Student: What is the starting design, and how does it sit on its target?

Tutor: It is a 71-residue minibinder aimed at a hydrogenase maturation protease from Insolitispirillum peregrinum. All structures and effects on binding here are computed, resting on how a structure prediction model judges the interface, and none is measured.

Student: I have the two sequences.

Target: MSERLTLILGLGQPGQGDAACGLQVAETLKASALATDPSVVIMTHIGDGEALLHLLRTFERVILIGGMMPFRKEPDYHGGKIVELCDWQINLPLAMDWASPARGLSITNALALAYSTGAWPDRLMVYGITGEQWWPGAPLSDEVQAILPEISQRITATVSAWLGHP

Starting binder: EDVVEYLEEQFNALKKYTEGLSQKNRKRLFKFFLKAVERIPILFEDDERIKEEIKELMKNIKKVLDEYEKQ

Predicted structure:
């Protein structure tokens, strides 16, 4: 079956603080008008790169949403910020990576592998959210919670434009 | 947990997942990974262990890239 659909993929770790934020955004979008479009598929996943690599081969347009963790917190670092990356920007080195399992293929490397092999969707957009807390049992931080409506609105606008809607 | 261990694991994963790819594609992928790794010594300029270990990882990545340049 040809997957000429738009995938909105929330990546994250349930119950792991801000690592769950992509899952929350995806659930919000499933309840929105965007979910009524039959060409839009909204999914969640725990954020391993091998699964992502498979999904990138099957969808024409992809939105990725997830929490970002800095390799080291710099003095001006703030949680609750939106990191938007389009196709060409995924090759830019970043001082952070996805808040996801460390073992196995990372999301970043899965994206790089897909890009290098030409198994890339027609369009891809990353919506990263910088996090503050990631420990087991933690809730979403206030900073991340506050930005969720804004990122949901941006994703809706992007997908609407992709589908040719004003 | 440890940024060095994480990046070394990713280097090994990349080698595994690229075994069947063209040299051009493997070169592009390892160049991208090297650029990301090169940022780490800057972020950890006050940590001599991390800088030394990442420098060694960068040498290993460059060795892989040099093999592709000769072909």
């Amino acid at each position: 079956m040809s997957e000429r659909l738009t995938l909105i993929l929330g990546l994250g770790q349930p119950g792991q603080g801000d690592a769950a934020c992509g899952l929350q955004v995806a659930e919000t979008l499933k309840a929105s008008a965007l979910a009524t479009d039959p060409s839009v598929v909204i999914m969640t996943h725990i954020g391993d790169g091998e699964a992502l690599l498979h999904l990138l081969r099957t969808f024409e347009r992809v939105i990725l949403i997830g929490g970002m963790m800095p390799f080291r917190k710099e003095p001006d670092y703030h949680g609750g910020k939106i990191v938007e990356l389009c196709d060409w920007q995924i090759n830019l080195p970043l001082a952070m990576d996805w808040a996801s399992p460390a073992r196995g293929l990372s999301i970043t490397n899965a994206l790089a592998l897909a890009y290098s092999t030409g198994a890339w969707p027609d369009r891809l957009m990353v919506y990263g959210i910088t996090g503050e807390q990631w420990w087991p049992g933690a809730p979403l931080s206030d900073e991340v919670q506050a930005i969720l409506p804004e990122i949901s609105q941006r994703i809706t606008a992007t997908v609407s434009a992709w589908l040719g809607h004003p | 947990e440890d940024v060095v261990e994480y990046l070394e694991e990713q280097f090994n994963a990349l080698k595994k997942y690229t075994e069947g790819l063209s040299q051009k594609n493997r070169k592009r992928l390892f160049k991208f990974f090297l650029k990301a790794v090169e940022r780490i010594p800057i972020l950890f300029e006050d940590d001599e262990r991390i800088k030394e270990e990442i420098k060694e990882l960068m040498k290993n990545i460059k060795k892989v890239l040099d093999e592709y340049e000769k072909q």

Which parts meet?

Tutor: Mainly the binder's first two helices. On the first, Gln10 hydrogen bonds to the target's Gly104, Ser106 and Asn109, Tyr6 to its Asp97, and Tyr17 to its Glu50. On the second, Leu29 and Phe32 lie against the target helix bearing Ala112. The binder's Val3, Tyr6, Ile40 and Phe44 gather around the target's Phe71, and its Asp46 forms a salt bridge with the target's Arg72. This design is our first template, the one each mutant is built on and compared with until a better one replaces it.

Student: What happens with Gln10 to Asn and Phe44 to Glu together?

Tutor: The pair is predicted to diminish binding greatly, and no reliable pose emerges. Asn may be too short for Gln10's hydrogen bonds, while Glu puts a charge where a ring covered the target's Phe71 and Arg72. Either could be responsible.

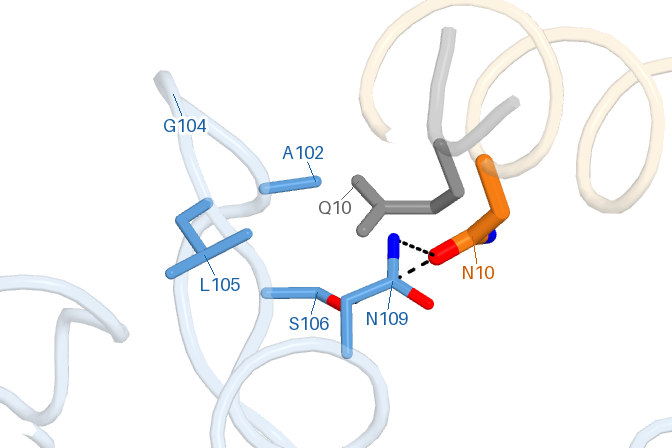
Gln10 to Asn near the target's Gly104, Ser106 and Asn109, with the old side chain in gray, the new in orange and target residues in blue. In every panel, a dashed line is a polar contact in that particular model; a bond that most other predictions lack is treated as absent in the text.

Student: And Tyr6 to Phe?

Tutor: The calculation disfavors it, and the binder's placement becomes uncertain. Phe keeps the ring that lay on the target's Phe71 but lacks the hydroxyl that bonded to its Asp97, which suggests that this polar tip matters.

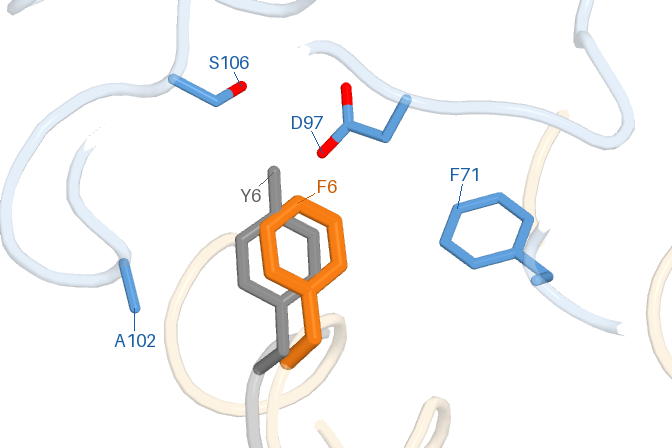
Tyr6 to Phe, with the target's Phe71 and Asp97.

Student: How about Leu14 to Phe?

Tutor: That mutant is a poorer predicted binder, again without a dependable pose. Leu14 rests against the target's Asn109, a partner of the binder's Gln10, so a bulky ring might crowd that polar cluster.

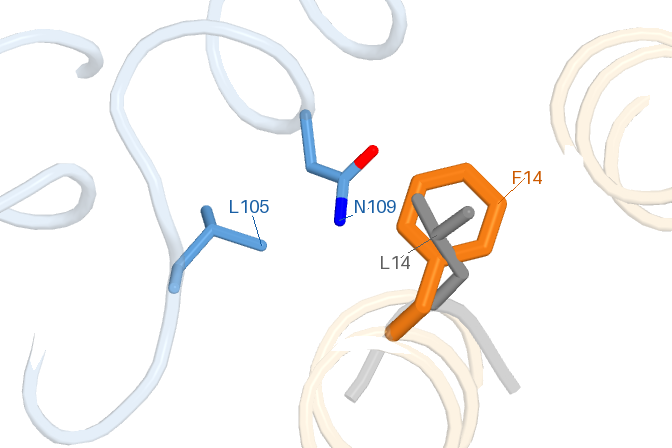
Leu14 to Phe beside the target's Leu105 and Asn109.

Student: What does Ala36 to Arg do?

Tutor: It is predicted to boost binding greatly, and this mutant becomes the template. Ala only grazed the target's Pro93. Arg lies along the target's Leu94 and Thr108, hydrogen bonds to the backbone of Met96 and forms a salt bridge with Asp97. Its long stem and charged tip appear to suit a gap with both nonpolar and polar partners. The binder's Ala13 also comes to touch the target's Gly104.

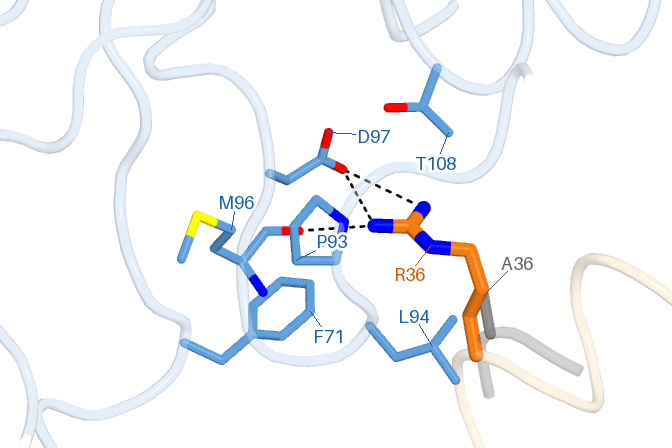
Ala36 to Arg among the target's Leu94, Met96, Asp97 and Thr108.

Student: What about Leu21 to Ile with Leu43 to Gln?

Tutor: The modelled interface deteriorates. Ile21 touches the target's Thr117 just as Leu did. Gln43 keeps contact with the target's Ala95 but loses the packing on Phe71 and a backbone hydrogen bond to Arg72. Elsewhere, the binder's Ala13 leaves the target's Gly104, and its Asn25 settles against the target's Ser116. The paired result cannot tell us which mutation is costly.

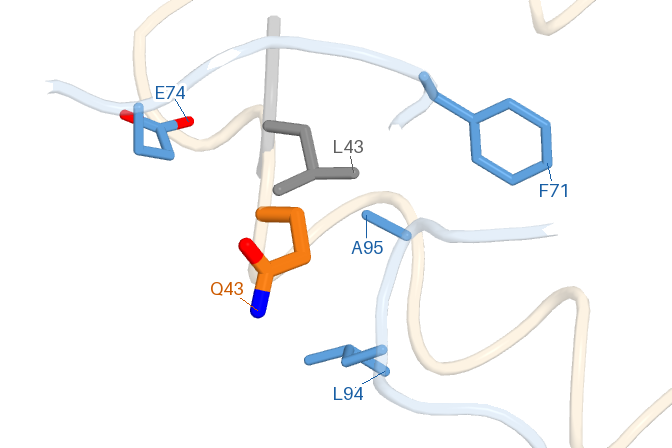
Leu43 to Gln near the target's Phe71 and Ala95.

Student: And Asp46 to Pro?

Tutor: It is predicted to destabilize the complex severely, leaving no trustworthy pose. Pro cannot form the salt bridge with the target's Arg72, and its rigid ring may also reshape this binder loop.

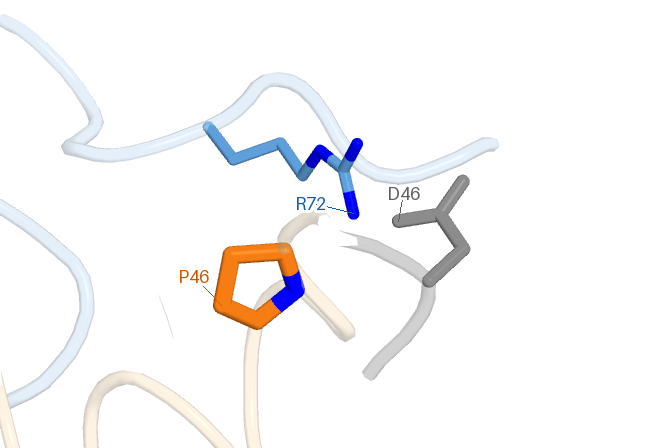
Asp46 to Pro by the target's Arg72, with the mutant laid onto the template's pose.

Student: How does Asn25 to Ser fare alongside Arg39 to Ala?

Tutor: The calculation favors the pair, and both enter the template. Ser25 hydrogen bonds to the backbone of the target's Ser116 as Asn did, and Ala39 touches the target's Leu94 as Arg did. Smaller side chains seem sufficient, but these unchanged contacts don't explain the gain or show which mutation supplies it.

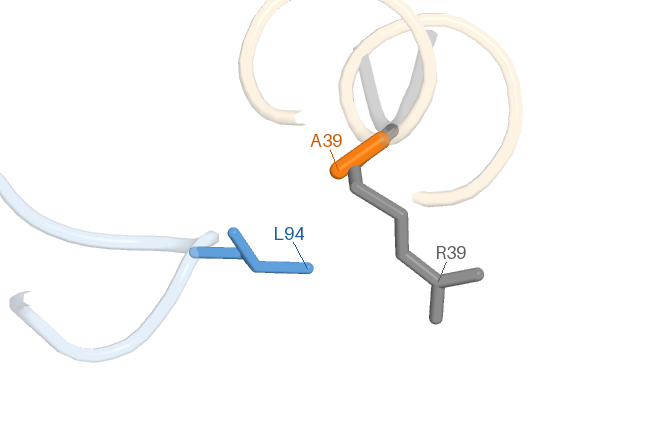
Arg39 to Ala next to the target's Leu94.

Student: What if Gln10 goes to Leu?

Tutor: Predicted binding drops sharply, and the model finds no convincing pose. Leu is similar in bulk but has no amide to bond with the target's Ser106, Asn109 or the backbone at Gly104. It would probably cover these polar groups without satisfying them.

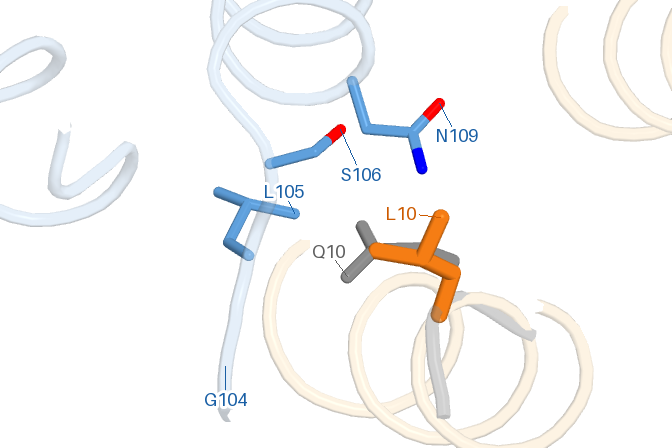
Gln10 to Leu near the target's Gly104, Ser106 and Asn109, with the mutant laid onto the template's pose.

Student: And Gln10 to Ser, combined with Glu1 to Tyr?

Tutor: This mutant is disfavored. Ser10 only brushes the target's Ser106 and Asn109, and the hydrogen bonds are gone. Tyr1 meets the target's Met69, whereas Glu skimmed its Ala102. The short reach of Ser is a plausible cause, though Tyr1 may contribute.

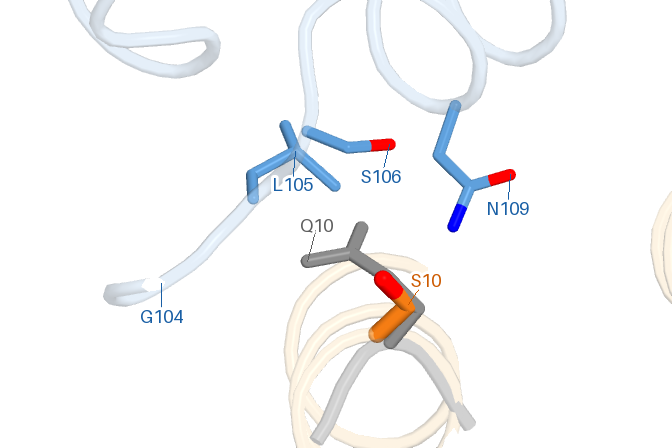
Gln10 to Ser, with the target's Gly104, Ser106 and Asn109.

Student: What comes of Phe32 to Pro?

Tutor: It is predicted to diminish binding. Phe lay against the target's Thr108 and Ala112, while Pro makes no lasting contact, although the binder's Arg36 regains a touch on the target's Leu94. Pro also lacks the backbone NH a helix needs, so both lost packing and distortion could be involved.

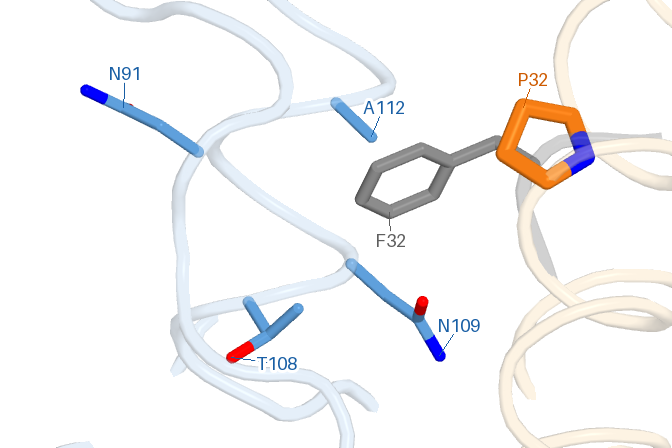
Phe32 to Pro opposite the target's Thr108 and Ala112.

Student: Does Glu1 to Ser make a difference?

Tutor: Predicted binding is essentially unchanged, so the template stays. Glu hardly reached the target's Ala102, and Ser has no consistent partner. This end of the binder seems to have little to lose.

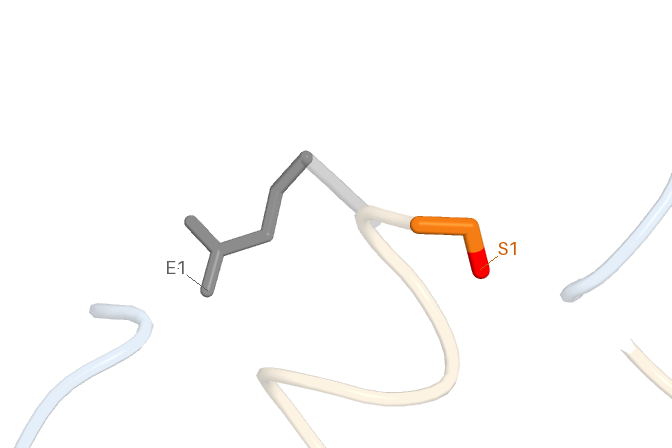
Glu1 to Ser, with the old binder laid onto the new pose and no target residue near enough to draw.

Student: How about Ala13 to Ile?

Tutor: The modelled interface improves, and Ile13 joins the template. Ala touched the target's Leu105, and Ile covers both that residue and Gly104. A larger hydrophobic side chain plausibly fills spare room against this loop. The binder's Tyr17 also gains packing on the target's Leu53 and Leu113, and its Ser25 on the target's Thr117, suggesting a closer fit overall.

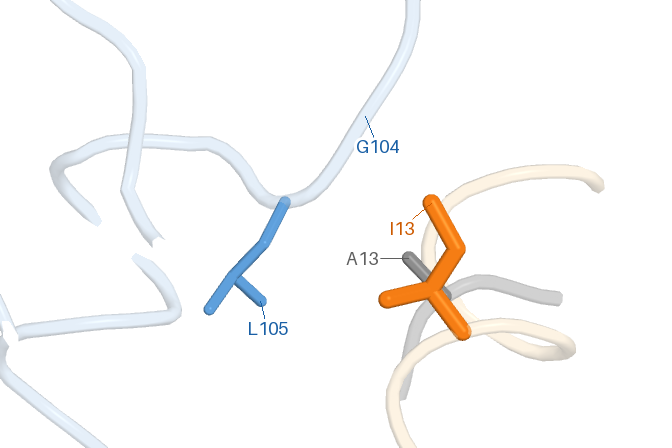
Ala13 to Ile against the target's Gly104 and Leu105.

Student: What about Phe32 to Leu, together with Glu1 to Ser?

Tutor: The calculation rates it about level with the template, which we keep. Neither residue at position 1 holds on to the target, and Leu32 lies on the target's Ala112 as Phe did. Given the result with Pro, a helix-friendly hydrophobic residue seems to be enough here, even without an aromatic ring.

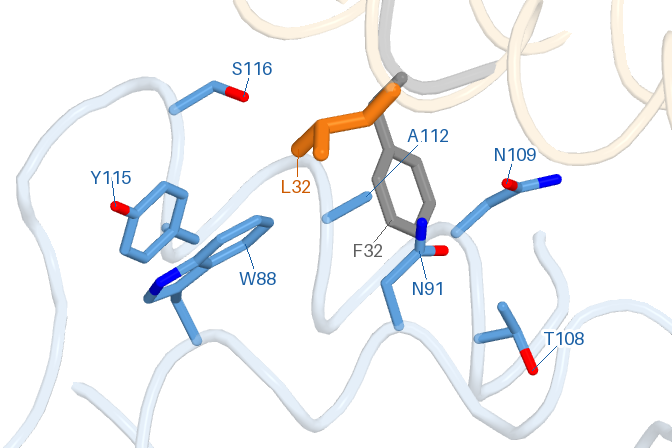
Phe32 to Leu near the target's Thr108 and Ala112.

Student: And Leu43 to Gly?

Tutor: It is a poorer predicted binder. Gly gives up the packing on the target's Phe71 and Ala95 and the backbone bond to Arg72, only skimming Arg72 and Glu74. The binder's Tyr17 and Ser25 also lose their contacts with the target's Leu53 and Thr117, respectively. Removing the side chain probably leaves a gap and loosens the helix.

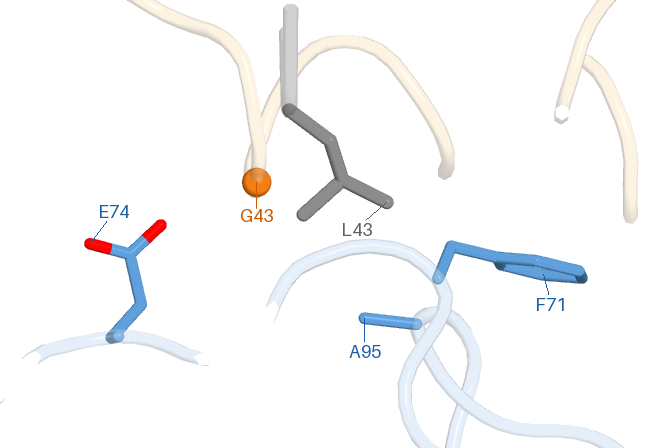
Leu43 to Gly, with the target's Phe71, Glu74 and Ala95.

Student: What happens with Asp2 to Glu plus Leu43 to Gln?

Tutor: Together they are predicted to destabilize the complex. Position 2 has no stable target contact either way. Gln43 loses the target's Phe71 but keeps its contacts with Arg72 and Ala95, adding hydrogen bonds to the backbones of both. The binder's Tyr17 slips off the target's Leu53. Extra hydrogen bonds need not improve a prediction, though we cannot divide the blame here.

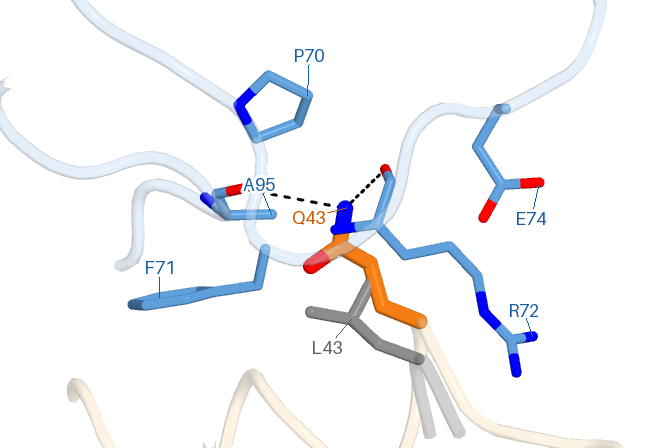
Leu43 to Gln beside the target's Phe71, Arg72 and Ala95.

Student: How does Arg28 to Leu do?

Tutor: The modelled interface is neither better nor worse, and Arg stays. Both side chains rest on the target's Ser116, so this contact apparently needs no positive charge.

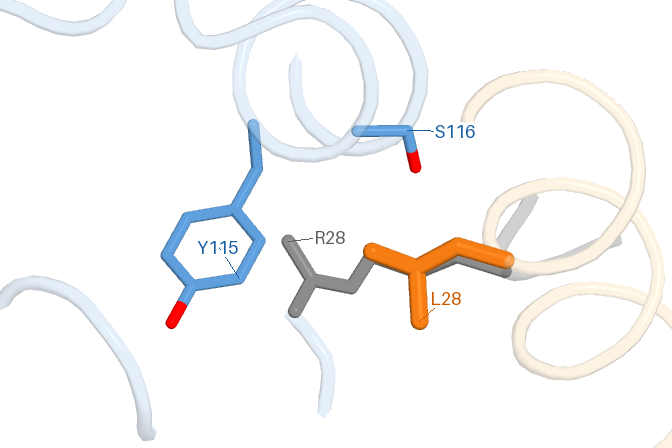
Arg28 to Leu by the target's Tyr115 and Ser116.

Student: And Leu29 to Asn with Asp46 to Tyr?

Tutor: The calculation strongly disfavors them. Asn29 hydrogen bonds to the target's Ser116 and the backbone of Leu113, but loses Leu's packing on Ala112. Tyr46 finds no steady partner, so the salt bridge with the target's Arg72 disappears. The binder's Leu14 gains the target's Leu113, while its Ser25 loses the target's Thr117. Both replacements of Asp46 accompany large predicted losses, which points to the salt bridge, but a polar residue at 29 may cost something too.

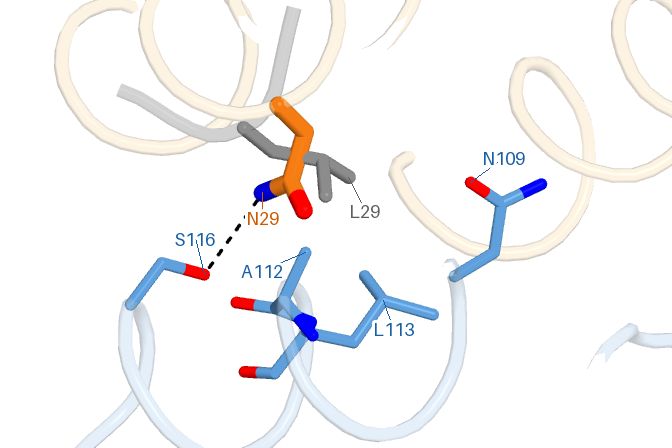
Leu29 to Asn near the target's Ala112, Leu113 and Ser116.

Student: What about Gln10 to Glu and Ser25 to Trp?

Tutor: The modelled interface deteriorates badly. Glu10 still bonds to the target's Ser106 and Asn109, but loses the backbone bonds at Gly104 and Ser106 and brings a negative charge close to the target's Asp97. Trp25 lies on the target's Ser116 and Thr117 without Ser's hydrogen bond. The binder's Leu21 gains the target's Leu113, but its Tyr17 loses the target's Leu53 and Leu113, and its Leu29 no longer bonds to the target's Ser116. Charge repulsion and excess bulk are both plausible causes.

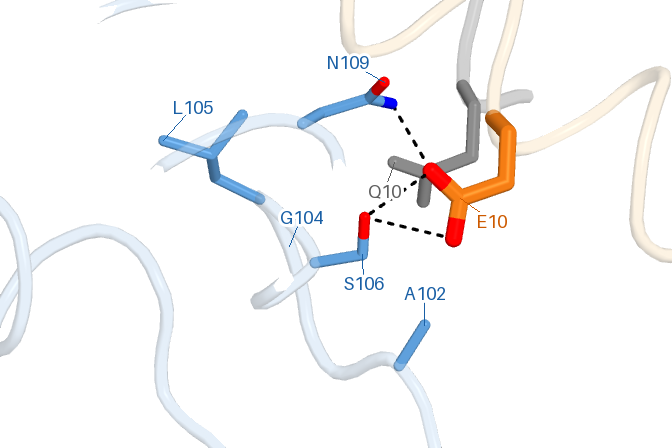
Gln10 to Glu, with the target's Gly104, Ser106 and Asn109.

Student: What does Leu43 to Gln do by itself?

Tutor: Predicted binding stays about the same, and the template keeps Leu. Gln trades packing on the target's Phe71 and Ala95 for packing on Arg72 and a side-chain hydrogen bond to its backbone. The exchange appears even, so the earlier losses in pairs cannot simply be pinned on Gln43. The accompanying mutations, or the combinations, may have mattered.

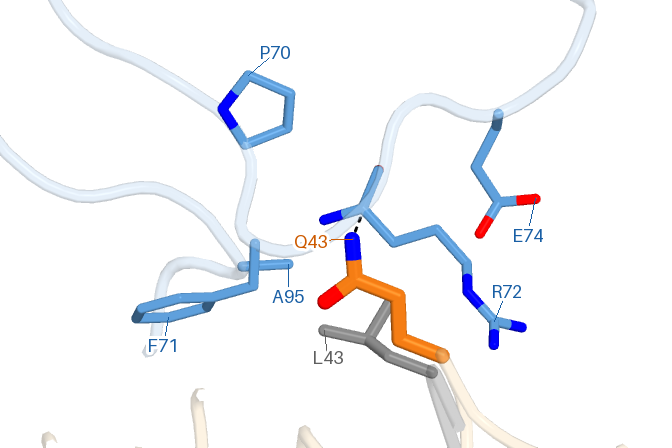
Leu43 to Gln alone, near the target's Phe71, Arg72 and Ala95.

Student: Which design comes out best overall?

Tutor: The one carrying Ala36 to Arg, Asn25 to Ser, Arg39 to Ala and Ala13 to Ile. It is a far better predicted binder than the start, with a confidently modelled interface.

Its sequence is: EDVVEYLEEQFNILKKYTEGLSQKSRKRLFKFFLKRVEAIPILFEDDERIKEEIKELMKNIKKVLDEYEKQ

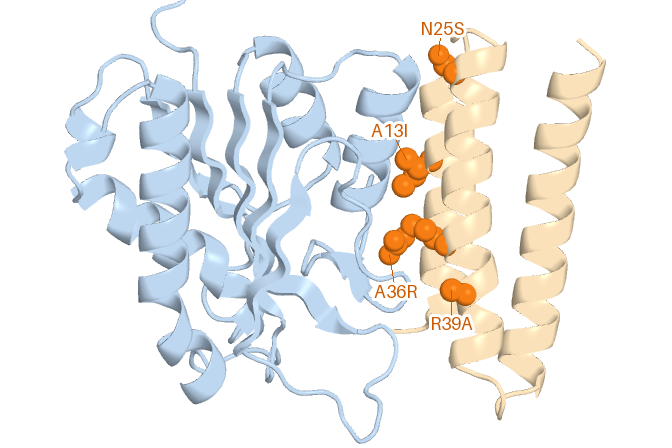
The final complex, with the target in pale blue, the binder in pale orange and the side chains that differ from the start as orange spheres.

Student: So what does this target want from a binder?

Tutor: The predictions favor a few well-placed polar groups amid hydrophobic packing. Gln10 offers a long, neutral amide to the target's Gly104, Ser106 and Asn109, and every mutant replacing it fares worse. Tyr6 supplies a hydroxyl for the target's Asp97, and Asp46 a negative charge for its Arg72. Arg36 reaches the target's Thr108 and Met96 backbone, although its salt bridge with Asp97 is absent from the final model.

Around these, the calculations favor Ile13 on the target's Gly104 and Leu105, with Tyr17 spanning its Glu50, Leu53 and Leu113. They support keeping Leu29 and either Phe or Leu at 32 against the target's Ala112, and the hydrophobic cluster around its Phe71. Small residues at binder positions 25 and 39 are favored as a pair, while 1 tolerates Ser, 28 Leu and 43 Gln. The predictions argue against an aromatic ring at 14, Pro at 32 or 46, Gly at 43, and any change that gives up the polar contacts at 6, 10 or 46.